The target was FAD synthase from Methanobrevibacter ruminantium.

Target sequence: MKVMATGAFDILHPGHGLYLEKAKELGGEDAVLAVVIARDSTVKKKKRIPVIDENQRLEMIKYLKPVDEAYIGHDGDMFEIVEEIKPDIIAIGFDQGHDVNKLQEELDKRGIKAKAMRVEAHRIADLDSTCKIIKKIRNSDFEEDYVNCD

Starting minibinder sequence: GLEEFRDHYMQFVFSMMFMDDTEEALEFLVETDPSELDENDRVVAELLKALRDEKGYSIAELAEKVLGGSFEEFVEFIRENGLADRFPEYFN

The predicted pose of the binder on its target:
Amino acid sequence: MKVMATGAFDILHPGHGLYLEKAKELGGEDAVLAVVIARDSTVKKKKRIPVIDENQRLEMIKYLKPVDEAYIGHDGDMFEIVEEIKPDIIAIGFDQGHDVNKLQEELDKRGIKAKAMRVEAHRIADLDSTCKIIKKIRNSDFEEDYVNCD
Amino acid sequence: GLEEFRDHYMQFVFSMMFMDDTEEALEFLVETDPSELDENDRVVAELLKALRDEKGYSIAELAEKVLGGSFEEFVEFIRENGLADRFPEYFN
């Protein structure tokens, strides 16, 4: 089955990798994992400008072993990308507070044949969020040679 | 009406699936000037801001209320806190 996963996927970390592996497992033995990357404009509207631009995030996500397809999301009707990809399953992350039944009711109302399912995997690692990575970089005392990249 | 609000609400809810941290995103939205938000985000964000600033709810509590229940439960939560009258075009 085709599984769709969503996210910003800014600075990649092992939490992203585990989430995507477990999302793909929802689709069974011959699963296809389609990942939808939030546009820079979408992320900016709802939190902070990402460190990595959307095209580079899209390219990097394709290198992750579980990923078969990758897309940049839409700005307007957020459900439009779901109708374009036609997934069998839409994966909801462990730490997302979304009610599965509410999302399923909206999919059914729109005539979308996807099933909303929660991924129950959580990885605990030292640097398991973009925020933690940025904080560690900002709190580090780098010599000039490390930050002079030309 | 309420159906129009439901459409904005569901666009908002689905858009939050693209965020790695929904509480961080909600905090940003309630602190953003409403004129800078699109219509789907603005209506929901203004309600959440009023609930935080006037009724004392935390962002974590609001995330649970907006994302974690049904649309009908969210509408009831708004009505119970006396905020439906601020958006008569949606709630009446």

All structures and outcomes here were predicted computationally, and none was tested by experiment.

The first round made Val43Ile in the binder's third helix, where valine had no lasting contact with the target. The variant ranked level with the starting design, which remained the running best. Isoleucine did not engage the target either, so its extra carbon apparently had nothing to contribute.

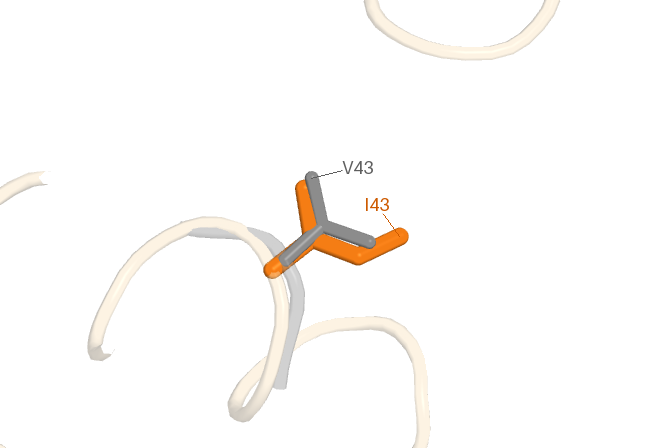
Val43Ile, with the old side chain gray and the new one orange; target residues, blue in close-ups, were too distant to draw here. Throughout, dashed lines are the polar contacts of just the one model drawn; some don't hold up in repeat predictions, and the text doesn't count them.

Ala63Lys changed a residue in the fourth helix that also lacked a steady partner. Predicted affinity rose, and the mutation was kept. Lys63 hydrogen-bonded to the backbone of target Asp95, probably because its long side chain spanned a gap that alanine could not. Binder Asp20 also gained contacts with target Ala8, Phe9 and His16, which may have helped.

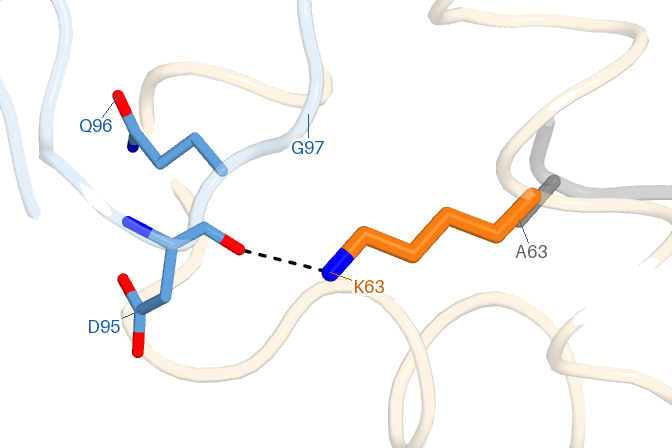
Ala63Lys beside target Asp95, Gln96 and Gly97.

Next came Val13Phe in the first helix, where valine offered only a backbone hydrogen bond to target His98. This design outperformed the running best in silico and replaced it. Phe13 preserved that bond and nestled against target His98, Lys102 and Leu103, while the backbone of binder Met17 also bonded to His98. The broad ring likely covered a surface that valine had been too short to reach.

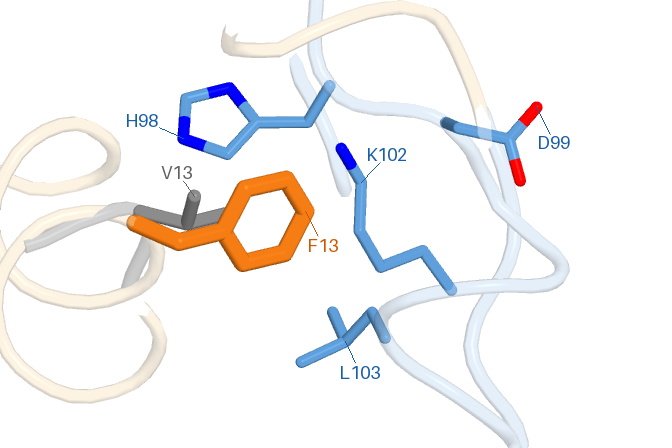
Val13Phe with target His98, Asp99, Lys102 and Leu103.

Further along that helix, Met16Phe replaced a methionine resting on target Lys46. It ranked worse and was dropped. Phenylalanine still lay against Lys46, but binder Met19 lost its backbone hydrogen bond to target Gln96. The rigid ring may have nudged the nearby binder loop out of position.

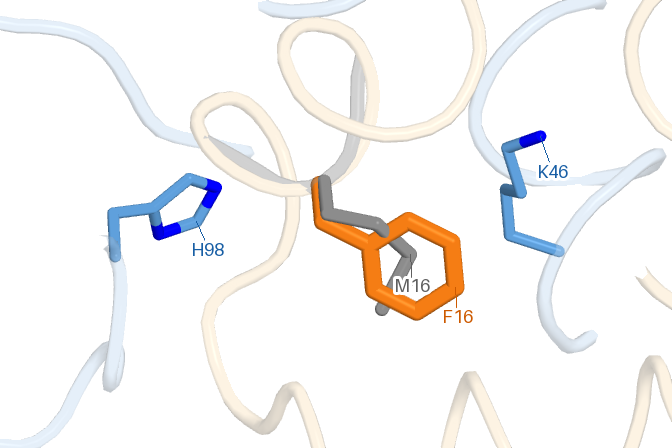
Met16Phe near target Lys46 and His98.

Phe13Leu exchanged the ring lying against target His98, Lys102 and Leu103 for a branched side chain. Predicted affinity fell sharply, so Phe13 stayed. Leucine reached His98 and Lys102 but missed Leu103, and backbone hydrogen bonds from binder Met17 to target His98 and from binder Met19 to target Gln96 disappeared. Hydrophobicity alone seemed insufficient at this site.

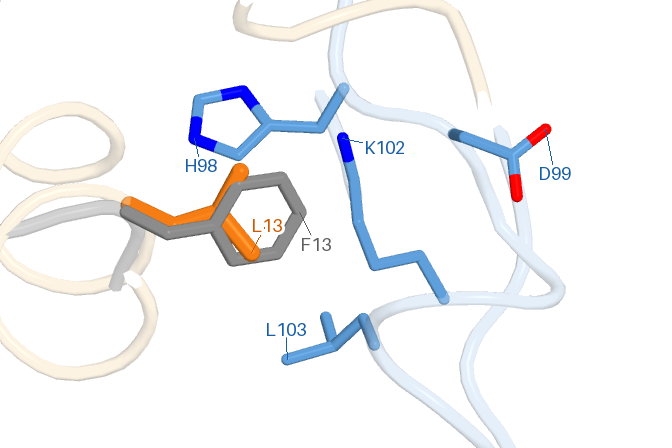
Phe13Leu with target His98, Lys102 and Leu103.

At the neighboring position, Phe14Leu altered a residue seated among target Met78, Phe79, Val82 and Leu103. The variant underperformed in silico and was set aside. Leucine touched only Phe79, suggesting that it was too small for this hydrophobic patch. The effects also spread along the helix: binder Arg6 lost its salt bridge to target Glu106, and binder Gln11 let go of target Asp77.

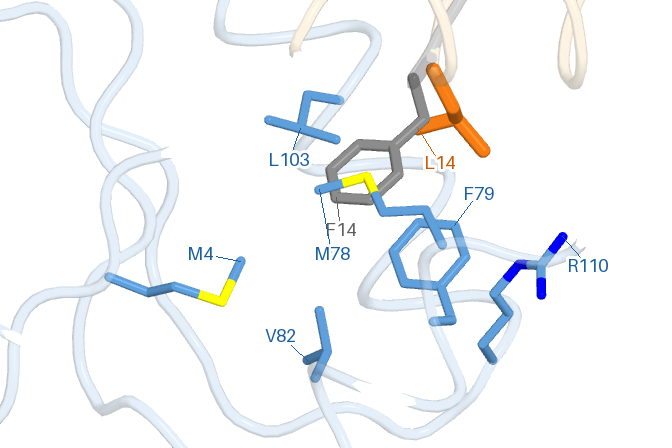
Phe14Leu among target Met78, Phe79, Val82 and Leu103.

Met16Glu put a negative charge where methionine had leaned on target Lys46. The ranking hardly moved, and methionine was retained. Glutamate maintained the packing and added a salt bridge to Lys46, while binder Leu29 lost contact with that lysine. The cost of stripping water from the charged groups may have canceled their attraction.

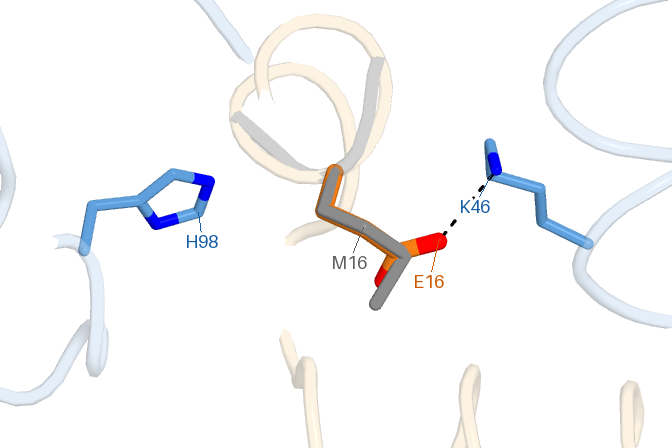
Met16Glu near target Lys46 and His98.

Phe13Met placed a flexible chain where the ring had covered target His98, Lys102 and Leu103. It was predicted to diminish binding greatly and was discarded. Methionine held on to His98 alone, and binder Met17 and Met19 lost the same backbone bonds as with leucine. Taken together, the valine, leucine and methionine results suggested that this site favored a large, flat aromatic group.

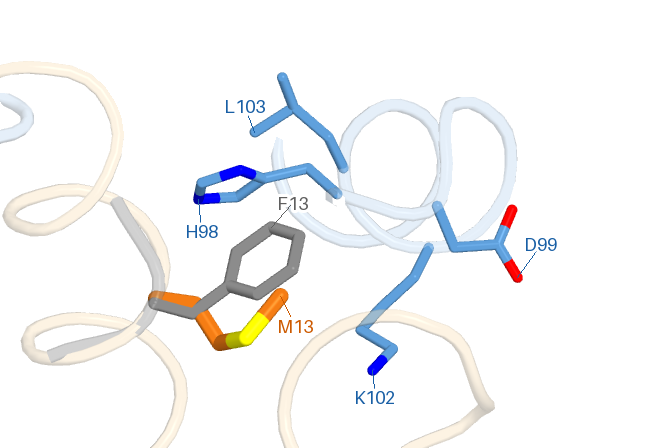
Phe13Met with target His98, Lys102 and Leu103.

Gln11Ser shortened a first-helix residue that lay against target Asp77 and hydrogen-bonded to both it and the backbone of target Met78. The design ranked far worse, leaving glutamine in place. Serine made no persistent contact, and several hydrophobic contacts shifted, with binder Phe14 leaving target Val82. Although polar, serine was probably too short to reach glutamine's partners.

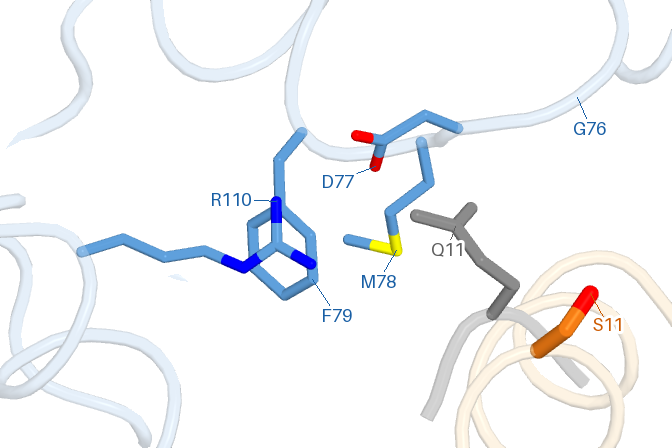
Gln11Ser beside target Asp77, Met78 and Phe79.

In a binder loop, Leu37Glu replaced a leucine that only grazed target Lys45. Predicted affinity was essentially unchanged, and the running best stood. Glutamate formed no steady contact with the target, which illustrated that an opposite charge placed near a lysine need not produce a salt bridge.

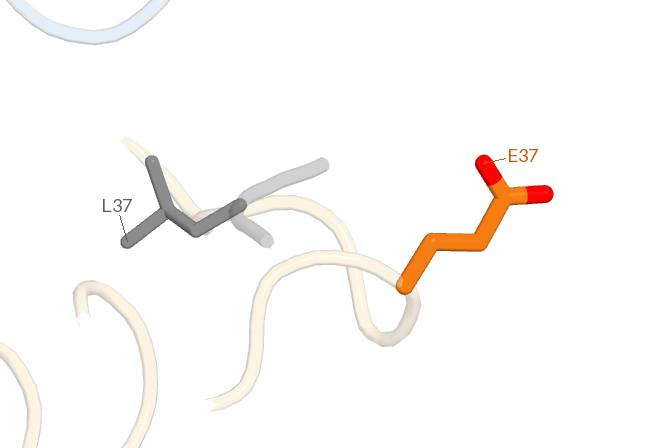
Leu37Glu, with the old binder overlaid on the new pose and no target residue near enough to draw.

Phe18Met changed the end of the first helix, where the ring sat against target Thr6, Val36, Ala38 and Met78 and the backbone bonded to target Ala8. It underperformed the running best in silico and was not kept. Methionine preserved all of these contacts except Met78, while binder Phe14 lost target Leu103 and binder Met17 lost target Ile92. The ring likely filled this pocket more completely and steadied its neighbors.

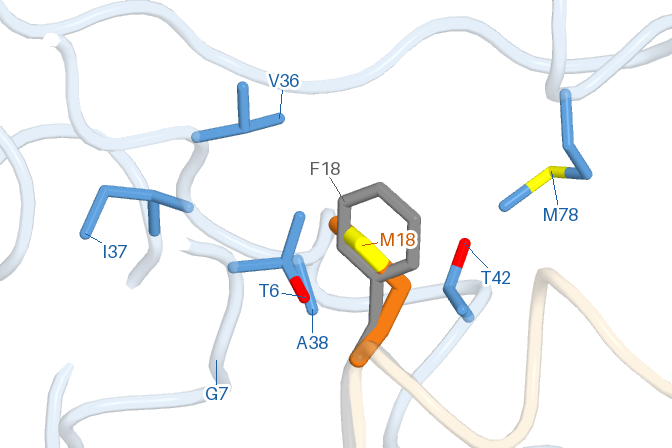
Phe18Met among target Thr6, Val36, Ala38 and Met78.

Leu37Phe returned to the loop leucine that brushed target Lys45. The variant ranked about the same, so leucine remained. The ring likewise only skimmed Lys45. Since neither charge nor bulk mattered much, this position appeared peripheral to the interface.

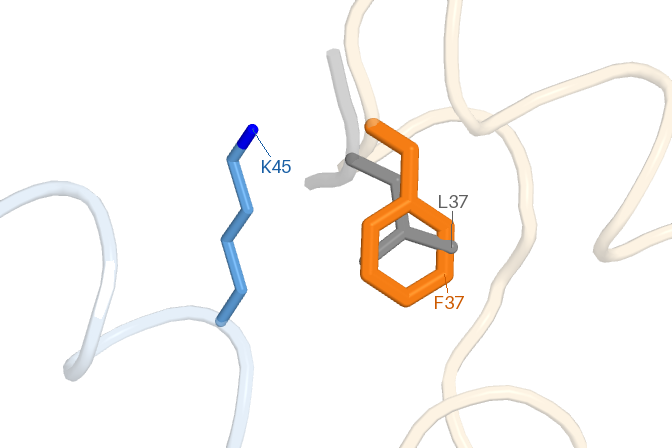
Leu37Phe beside target Lys45.

Arg6Ala removed a first-helix arginine that formed a salt bridge with target Glu106 but also sat near the positive charge of target Lys109. Predicted affinity fell, and arginine was retained. Alanine had no stable contact with the target. The attraction to Glu106 had presumably outweighed any repulsion from Lys109.

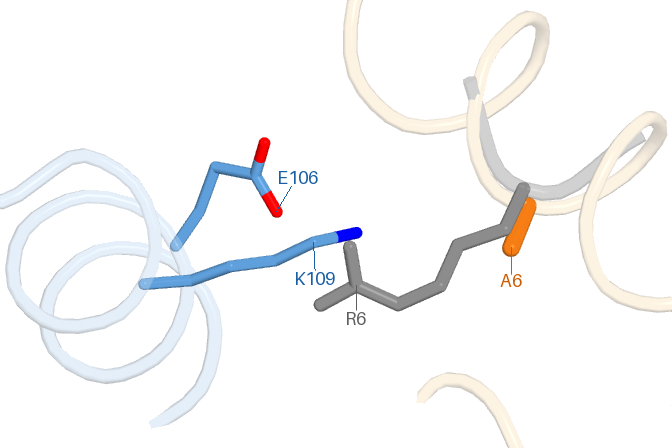
Arg6Ala with target Glu106 and Lys109.

The next round combined Arg6Val/Phe12Tyr/Phe28Trp. Arg6 had paired with target Glu106, Phe12 had lightly touched target Lys46, and Phe28, in the second helix, had lain across target Lys45, Lys46 and Lys47. The combination ranked far worse and was rejected. Valine lost the salt bridge, whereas the new aromatic residues kept their predecessors' contacts. Binder Met16 and Leu29 also separated from target Lys46. The missing salt bridge plausibly contributed, given Arg6Ala, but the larger drop could not be assigned to any single mutation.

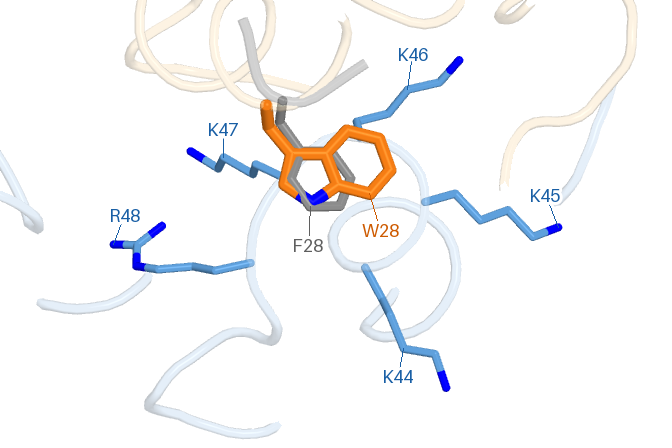
Phe28Trp, from the combined variant, with target Lys44 through Arg48.

Glu4Leu/Val43Ile/Glu46Arg altered positions in the first and third helices, none in steady contact with the target. The set was predicted to boost binding and became the running best. The contacts did not explain why: the new residues also stayed off the target, binder Met19 lost its bond to target Gln96, and binder Leu29 left target Lys46. A change in helix stability or overall charge was possible. Val43Ile alone had been neutral earlier, but no individual mutation could be credited.

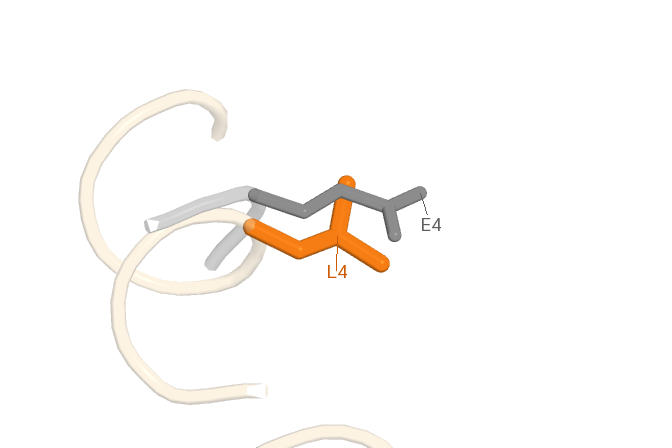
Glu4Leu, from the combined variant, with no target residue near enough to draw.

Met19Tyr/Phe28Trp/Gly68Asp changed two loop positions and the second helix. Met19 had rested on target Val43, Lys46 and Lys47, Phe28 had covered target Lys45 through Lys47, and the Gly68 backbone had bonded to target Lys102. Predicted affinity fell steeply, and the set was discarded. Tyr19 kept Val43 and bonded to the backbone of target Thr42 but left the lysines, while Trp28 shifted to target Lys44 and Lys45. Asp68 retained the backbone bond but brought a negative charge close to target Asp99. Binder Ser15 and Met16 also lost target Lys46. Disruption around that lysine and charge repulsion were both plausible causes, though they could not be separated.

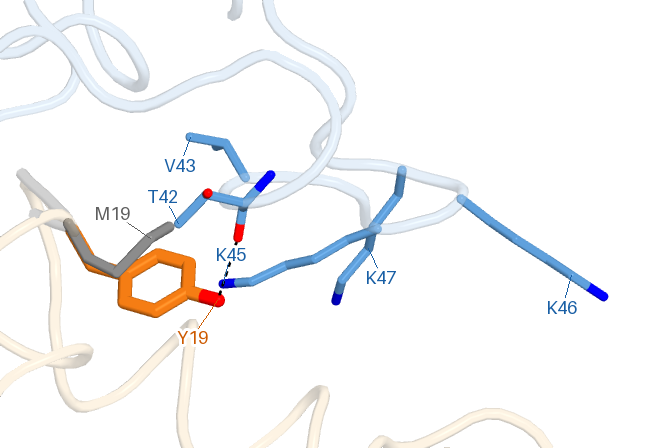
Met19Tyr, from the combined variant, with target Thr42, Val43 and Lys45 through Lys47.

The best design overall carried Glu4Leu/Val13Phe/Val43Ile/Glu46Arg/Ala63Lys. It ranked far better than the starting design, and its interface was predicted with confidence.

Final sequence: GLELFRDHYMQFFFSMMFMDDTEEALEFLVETDPSELDENDRIVARLLKALRDEKGYSIAELKEKVLGGSFEEFVEFIRENGLADRFPEYFN

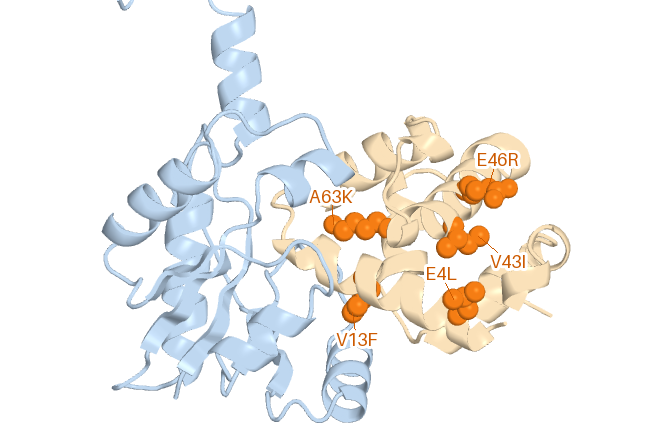
The final complex, with the target pale blue, the binder pale orange and side chains that differed from the start as orange spheres.

The predictions favored a binder anchored by aromatic rings on its first helix: Phe13 against target His98, Lys102 and Leu103, Phe14 on the patch around target Met78 and Phe79, and Phe18 beside target Thr6, Val36 and Ala38. They also favored polar side chains long enough to reach their partners, with Gln11 at target Asp77, Arg6 at target Glu106 and Lys63 at the backbone of target Asp95. Binder position 37 tolerated both substitutions tried, and position 16 accepted flexible methionine or glutamate better than phenylalanine. The changes to avoid were trading the anchoring rings for aliphatic chains, shortening Gln11 or Arg6 and, less certainly because they were tried only in combinations, enlarging binder residues 19 and 28 or placing an acid near target Asp99.